The surface that the binder covers on this bacterial AB hydrolase-1 domain-containing protein is assembled from helices, strands and loops. Aliphatic side chains from the strands and aromatic rings from the helices offer nonpolar contact, while asparagines and charged residues offer hydrogen bonds and salt bridges.

Target sequence: MTFKYIDRNYRDSVVIIPGWATDYRIFNCLDLDFNYFLPVDFSPFCFKKDLLAELRRNKVKKISLFGWSLGGFVAVEFAGRHPDIINELILVSIRKKYERGEIAAIRKYLKRNKKGYLYKFYKQCFSNREEMQWFRENLLEDYYKKFNLNYLLKTLEYLEKAEINPELLNGIERIKIIHGEHDRIAPMQEAIDIKSVLTHSKFICIKDAGHMPFSKENFNKFL

Starting binder, a nanobody (VHH): QVQLVESGGGLAQAGGSLRLSCAASGRTRFIFAMAWFRQPPGKEREFVAAGDKFGIKTYYADSVKGRFTISRDNAKNTVYLQMNSLKPEDTAVYYCAASTKGESIKPEDYAYWGQGTQVTVSS

The predicted pose of the binder on its target:
């Protein structure tokens, strides 16, 4: 995988890490006060190696991470191993882990009806009809083609083994945990439980939002 | 709802360079693709270049490949067309266009248009 750098005239840069069955394009409406590193052809399995190489190539000394859903597990794993280079850790729609039964049910549904499950998943991400319509018109068909069954099943194997251990983050001073009020994929209580261990972190609930709270027009006001 | 304003047009010599700018304002949240079209004297509007919001996927008409580059300044909501190695046949009114849909070579796929900027290339 590679990274695209987007200069937005800020001092600090952030790596923006996508969720399951998405890529950098899902962040079309995101507007953070950072320069961006966008993973192109994202892989949770190659992320750490490829990011370290990118940071070395560009002589980057400090970086922030924005990890959404699956990207939250990836962000925590990286930050826990490299706390000295982390400026800020922003975790969006996270949970401690997925239950084995949940992953098994998803795997079964994907094998029976890939497109049907993906549509259900994406629908749960958006909180309003306008943003879902944009997704349907711009990304849905491309995502159906890009994310074949083998890729989806392989990335579910990552989720099945992934777990957030908050104690690995003790070396990170600036942590934000951001969660949608009505998230039906990552129950908000699991993010609250993580916050309860990371007492120095800032917890932000986005009213009337689902699994993708950064799609809300006023999202930036909460940061 | 979306306003596009081009600038940077003018007179250039053959072999020279110009950079066009297009500033987007208004409800730009859902703009996914931006493009440049041009209308040569006495001809129909033709596609020049298109790119996504992040500048990762870009497309060029064959007549400009290797000479023109589309790029973006996302902080300013501005797209650029760097035009190098200019030729007299590049003389046209250049239009910026924006879409909430994917990139396209077809003008009808773009909902928003600027008023155009004249580029004249003398021999």
């Amino acid at each position: 995988m590679t990274f695209k750098y987007i200069d937005r005239n800020y001092r600090d840069s952030v790596v923006i890490i996508p969720g399951w069955a998405t890529d950098y394009r899902i962040f079309n409406c995101l507007d953070l006060d950072f320069n961006y590193f966008l993973p192109v052809d994202f892989s949770p399995f190659c992320f750490k190696k490829d990011l370290l190489a990118e940071l070395r190539r560009n002589k980057v000394k400090k970086i922030s991470l924005f990890g959404w859903s699956l990207g939250g597990f990836v962000a925590v794993e990286f930050a826990g191993r490299h706390p000295d280079i982390i400026n800020e850790l922003i975790l969006v729609s996270i949970r401690k882990k997925y239950e084995r039964g949940e992953i098994a049910a998803i795997r079964k549904y994907l094998k029976r009806n890939k497109k049907g499950y993906l549509y259900k998943f994406y629908k749960q991400c958006f909180s309003n009809r306008e943003e879902m319509q944009w997704f349907r018109e711009n990304l849905l068909e491309d995502y159906y083609k890009k994310f074949n069954l083998n890729y989806l099943l392989k990335t579910l194997e990552y989720l099945e083994k992934a777990e957030i251990n908050p104690e690995l983050l003790n070396g990170i001073e600036r942590i934000k945990i951001i969660h949608g009020e009505h998230d039906r994929i990552a129950p908000m209580q699991e993010a609250i439980d993580i916050k309860s261990v990371l007492t120095h972190s800032k917890f932000i609930c986005i009213k009337d939002a689902g699994h993708m709270p950064f799609s809300k027009e006023n999202f930036n006001k909460f940061l | 709802q979306v306003q596009l304003v081009e600038s940077g047009g003018g007179l250039a010599q053959a072999g020279g360079s110009l950079r066009l700018s297009c500033a987007a304002s208004g409800r730009t949240r859902f703009i996914f693709a931006m493009a440049w079209f041009r209308q040569p004297p006495g001809k129909e509007r033709e596609f020049v270049a298109a790119g996504d919001k992040f500048g990762i996927k870009t497309y060029y008409a064959d007549s400009v490949k290797g000479r023109f580059t589309i790029s973006r300044d996302n902080a300013k909501n501005t797209v650029y067309l760097q035009m190098n190695s200019l030729k007299p046949e590049d003389t046209a009114v250049y239009y910026c266009a924006a879409s909430t849909k994917g990139e396209s070579i077809k003008p009808e796929d773009y909902a928003y248009w600027g008023q155009g900027t004249q580029v004249t290339v003398s021999s």

Every structure and binding outcome described here comes from computational prediction, and none has been measured. Residues are numbered sequentially along each chain, without an antibody numbering scheme. Each candidate is made from and compared with the parent sequence, meaning the best design up to that point.

All three of the nanobody's binding loops meet the target at the outset. CDR1 lies against target residues that include N28, C29 and W134, CDR2 covers target Y24 and the neighboring strands, and the CDR3 backbone hydrogen-bonds to target N138.

The first candidate, F32→L in CDR1, is a poorer predicted binder. In the parent sequence the phenylalanine rests against target R25, N28, W134, N138 and L139. Leucine is also hydrophobic but is smaller and has no flat face, so it may fit this site less well. The mutant cannot be placed reliably on the target, leaving its contacts unknown.

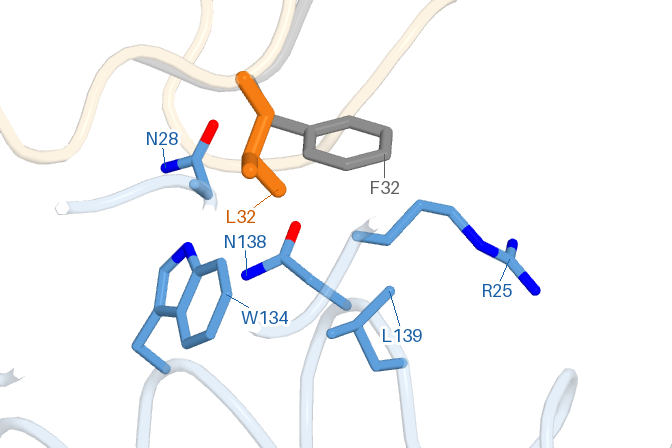
F32→L beside target R25, N28, W134, N138 and L139, with the old side chain in gray, the new one in orange and target residues in blue. In every panel, a dashed line is a polar contact in that particular model; the text goes by what most predictions agree on, which may be fewer bonds.

The pair F32→L/G55→D is also predicted to weaken binding. It repeats the loss of the ring and adds a carboxylate in CDR2, where the glycine only grazes target K4. An aspartate might in principle pair with that lysine, but no dependable complex emerges, and its own effect cannot be separated from that of the leucine.

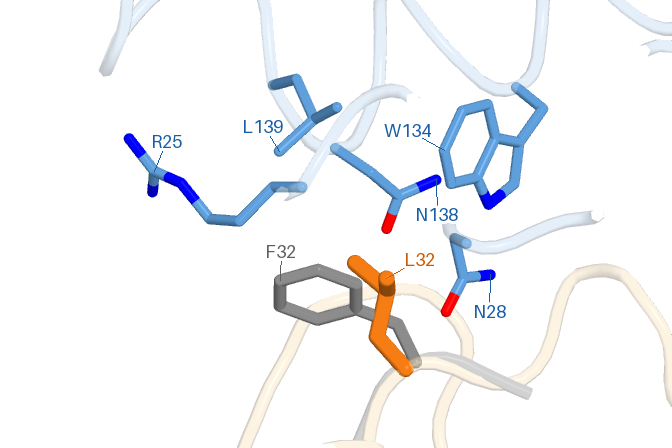
The F32→L mutation of the pair, with target R25, N28, W134, N138 and L139.

G102→T, in CDR3, is predicted to bind more tightly and becomes the parent sequence. The glycine's backbone hydrogen bond to target N138 gives way to light contact between the threonine and target R25 and D142. Elsewhere, binder G55 gains a backbone hydrogen bond to target K4, and binder F32 loses its packing against target W134 and L139. Since threonine restricts a backbone more than glycine does, the benefit may come from a change in how the loops sit.

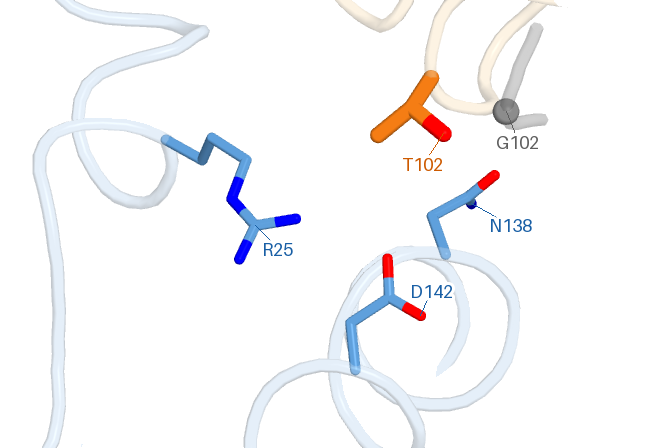
G102→T with target R25, N138 and D142.

At the next position, E103→D is predicted to be tolerated, with no clear gain, and is not retained. The glutamate has no lasting partner, whereas the shorter aspartate forms a salt bridge with target R25, and binder T100 gains packing against target W134. The aspartate also lies near the negative charge of target D142, so attraction and repulsion may roughly cancel.

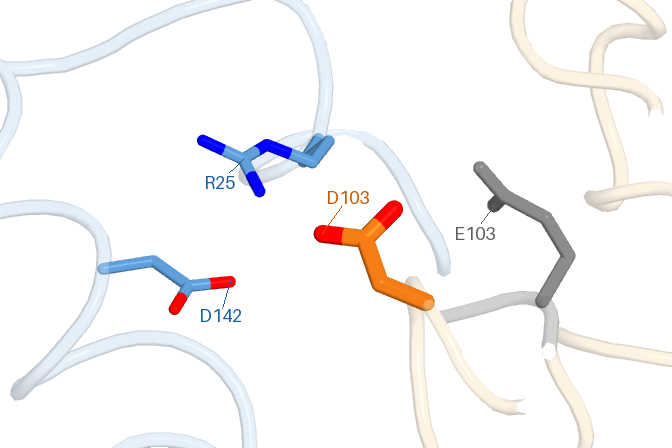
E103→D with target R25 and D142.

The CDR2 mutation I56→W is predicted to be severely damaging. Isoleucine fits against target K4, Y24 and V40, and with tryptophan in its place the calculation finds no trustworthy binding arrangement. The likely reason is that the large indole cannot be accommodated among those neighbors.

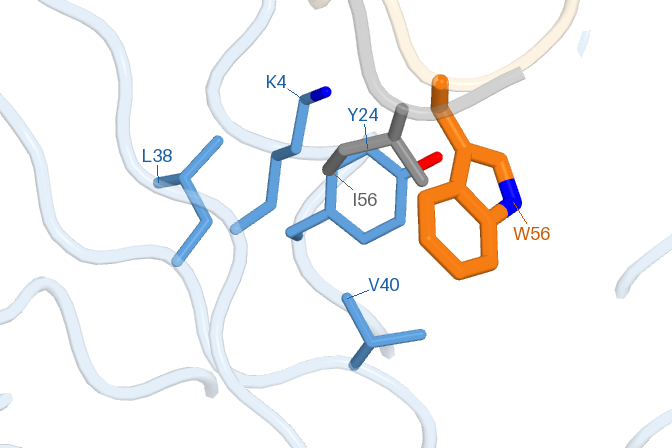
I56→W with target K4, Y24, L38 and V40.

T102→V leaves predicted binding essentially unchanged, and the threonine stays. Valine has nearly the same branched shape, with a methyl in place of the hydroxyl. It brushes target N138 and D142 where threonine brushes R25 and D142, and binder K101 gains packing against target N138. In this parent sequence, shape at position 102 appears to matter more than the hydroxyl.

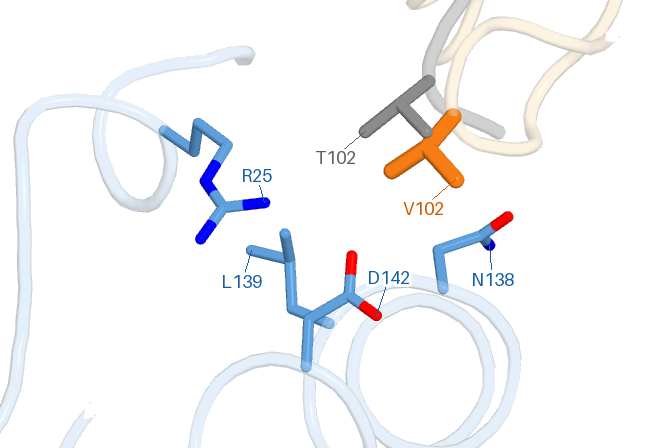
T102→V with target R25, N138, L139 and D142.

F32→L, now made in the parent sequence carrying T102, is again disfavored by the calculation. Here the new contacts can be examined: phenylalanine lies against target R25 and N28, while leucine keeps N28 and exchanges R25 for W134 and N138. The backbones of binder R29 and I31 gain hydrogen bonds to target N28, and framework N74 meets target I6. These additions do not compensate, suggesting that the fit of the ring against the arginine is worth more.

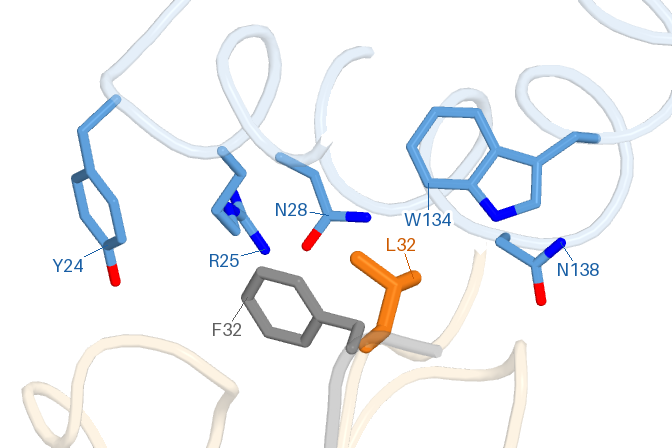
F32→L with target Y24, R25, N28, W134 and N138.

With G55→L in CDR2, the nanobody is predicted to bind more weakly. The glycine's backbone hydrogen bond to target K4 is lost, and leucine offers only a glancing contact with that residue. Glycine can adopt backbone angles that are costly for other residues, and the loop may need that freedom here.

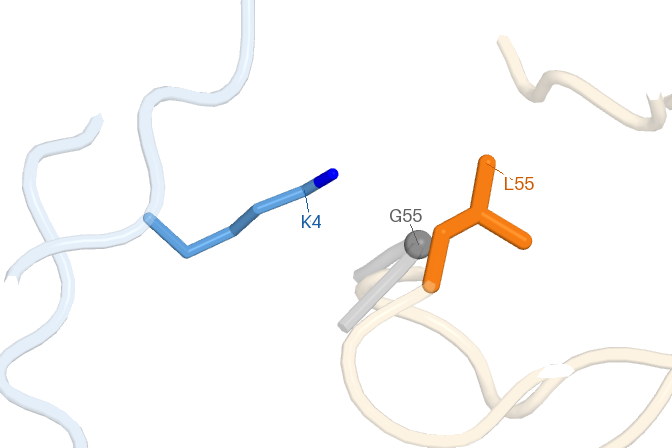
G55→L with target K4.

The charge reversal K57→E, also in CDR2, gives a far poorer predicted binder. The lysine sits close to the like charge of target R25, so a glutamate might be expected to turn repulsion into attraction. Instead, the candidate has no well-defined position on the target. The contacts do not explain this result, and one charge pair proves a poor guide to the whole interface.

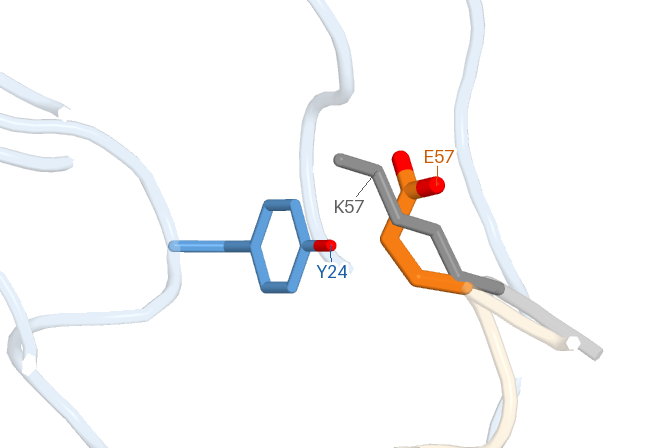
K57→E with target Y24.

I56→V is predicted to strengthen binding and joins T102 in the parent sequence. Valine is one carbon smaller than isoleucine yet rests against the same target residues, K4, Y24 and V40, so no new partner accounts for the gain. Taken with the tryptophan result, this suggests a confined site that suits a compact hydrophobic side chain.

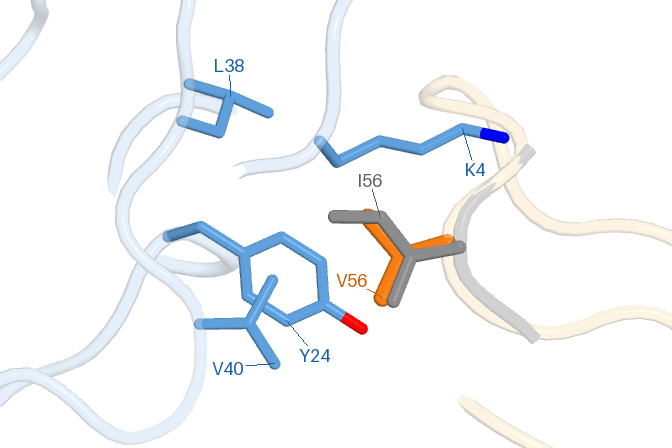
I56→V with target K4, Y24, L38 and V40.

The CDR2 pair F54→Y/G55→S is strongly disfavored by the calculation, which cannot settle on a bound structure. In the parent sequence, F54 nestles among target I6, Y24, F27, N28, Y36 and L38, and the G55 backbone bonds to target K4. Tyrosine may force a hydroxyl into a largely nonpolar pocket, or serine may strain the loop. Either mutation, or both, could be responsible.

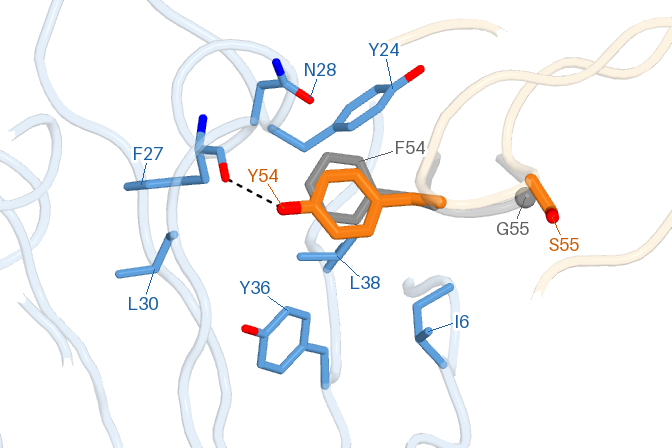
F54→Y/G55→S with target I6, Y24, F27, N28, L30, Y36 and L38.

Shortening a CDR1 side chain by I31→A is predicted to weaken binding. Isoleucine only skims target N28 and alanine makes no persistent contact, but the neighbors rearrange. Binder F32 leaves target R25 for C29 and W134, and hydrogen bonds are lost from the binder's F30 backbone to target W134 and from binder T100 to target N138. A salt bridge gained between binder R27 and target E217 does not offset this. The isoleucine may therefore serve mainly to support the loop.

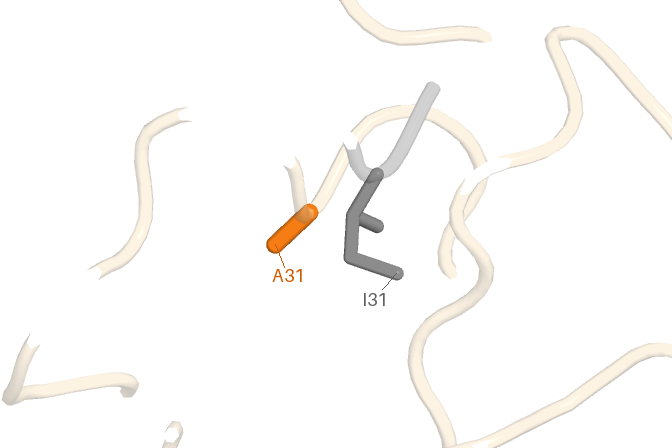
I31→A, with no target residue near enough to be drawn.

F32→T is predicted to be damaging. The small polar side chain hydrogen-bonds to target W134 but gives up the ring's packing against target R25 and N28. The binder's F30 backbone also loses its bond to target W134, while T100 and T102 now engage target N138 through their backbones and framework A75 meets target R8. As with leucine, new contacts seem unable to replace the fit of phenylalanine.

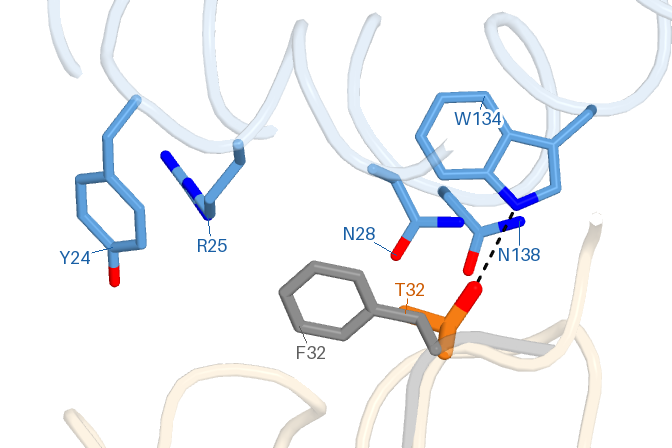
F32→T with target Y24, R25, N28, W134 and N138.

A candidate altered in both CDR1 and CDR2, R29→F/F54→M, is predicted to bind far more weakly. Binder R29 forms a salt bridge with target E131, hydrogen-bonds to the backbone of target S215 and lies against target C29 and E217. Phenylalanine cannot supply those polar interactions, and a flexible methionine may fill the pocket at position 54 less well than a ring. No reliable complex is obtained, and the loss cannot be assigned to either mutation alone.

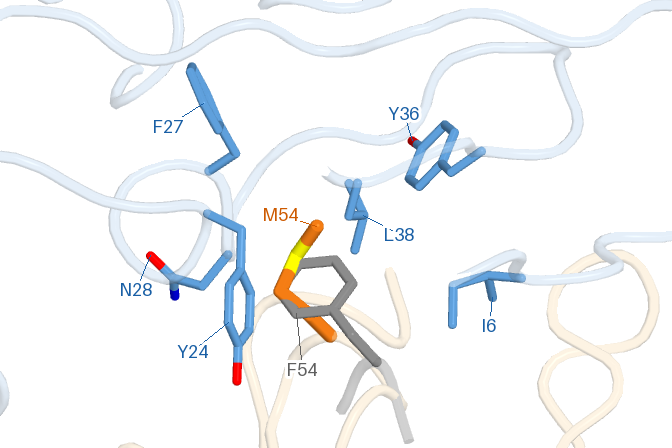
The F54→M mutation of the pair, with target I6, Y24, F27, N28, Y36 and L38.

The calculation also disfavors F30→L/F32→Y in CDR1. Binder F30 spans target C29, E130, E131 and W134 and bonds to W134 through its backbone, whereas leucine retains only E130. The tyrosine lies against target W134 instead of R25 and N28. Further away, binder F54 loses target I6, framework A75 gains target R8, and the CDR3 hydrogen bonds are rearranged. Both positions lose their original fit, so both may contribute.

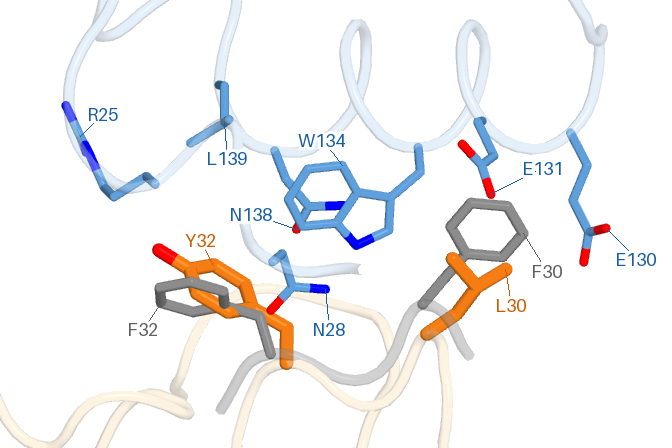
F30→L/F32→Y with target R25, N28, E130, E131, W134, N138 and L139.

K53→R, which preserves a positive charge in CDR2, is a poorer predicted binder. Both side chains hydrogen-bond to the backbone of target N28, and arginine adds packing against that residue. The contacts thus offer no explanation, although the broader guanidinium group may be harder to accommodate.

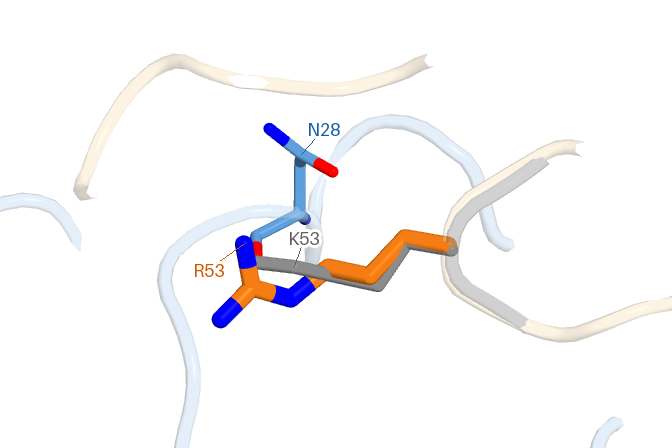
K53→R with target N28.

A33→M/A111→G, in CDR1 and CDR3 respectively, is predicted to be highly advantageous, and both mutations are kept. Neither position makes sustained contact with the target before or after the change. New hydrogen bonds nevertheless appear, from binder K53 to target N28, from the binder's T100 backbone to target W134, and from binder T102 to the backbone of target N138. The effect is probably indirect, through the packing or flexibility of the nanobody's own loops, and the share of each mutation is unknown.

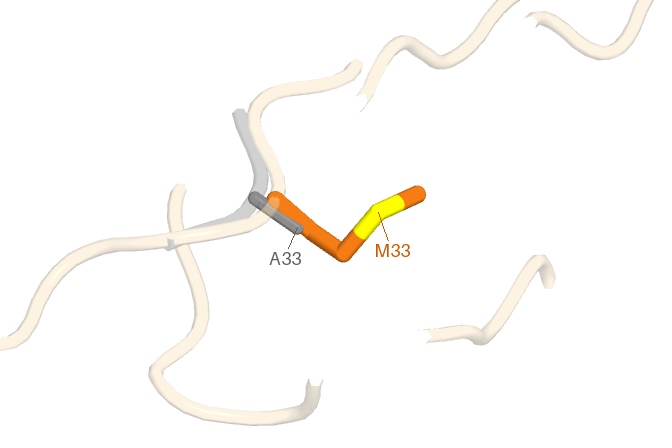
The A33→M mutation of the pair, with no target residue near enough to be drawn.

The best design overall carries A33→M/I56→V/G102→T/A111→G. It is predicted to bind far more tightly than the starting nanobody, and its interface is modelled with confidence.

Final sequence: QVQLVESGGGLAQAGGSLRLSCAASGRTRFIFMMAWFRQPPGKEREFVAAGDKFGVKTYYADSVKGRFTISRDNAKNTVYLQMNSLKPEDTAVYYCAASTKTESIKPEDYGYWGQGTQVTVSS

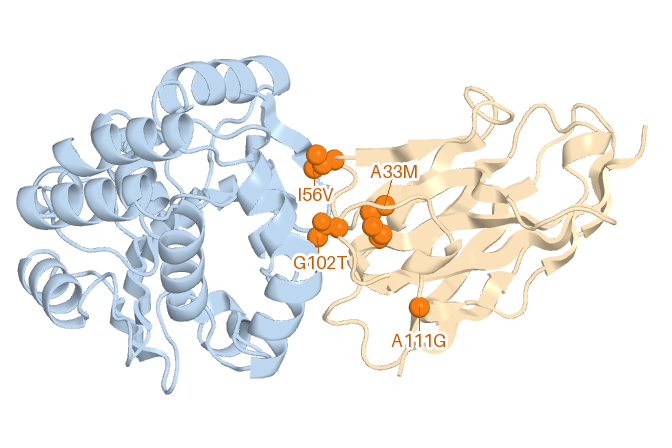
The whole final complex, with the target in pale blue, the binder in pale orange and side chains that differ from the start as orange spheres.

Against this target, the predictions favor an interface built on phenylalanines at binder positions 30, 32 and 54. F54 occupies the pocket around target Y24, F27 and L38, F30 covers target C29 and the helix bearing W134, and F32 lies against target R25 and N28. The evidence is most direct for F32, since the other two are changed only in pairs. Around these rings, the favored design pairs binder R27 and R29 with target E130 and E131, and bonds binder D52 and K53 to target Y24 and N28, respectively.

The predictions also favor glycine at binder position 55, a compact valine at 56 and a small branched residue at 102, where the final threonine lies against target R25, W134 and L139 and hydrogen-bonds to target N138 and D142. Binder T100 and K101 add hydrogen bonds to the same helical stretch, and I31 and the M33/G111 pair appear to help by supporting the loops. The calculation disfavors bulk at 55 or 56, smaller side chains at 31 or 32, arginine at 53 and glutamate at 57, even when such a change adds a contact or seems to improve a charge pairing.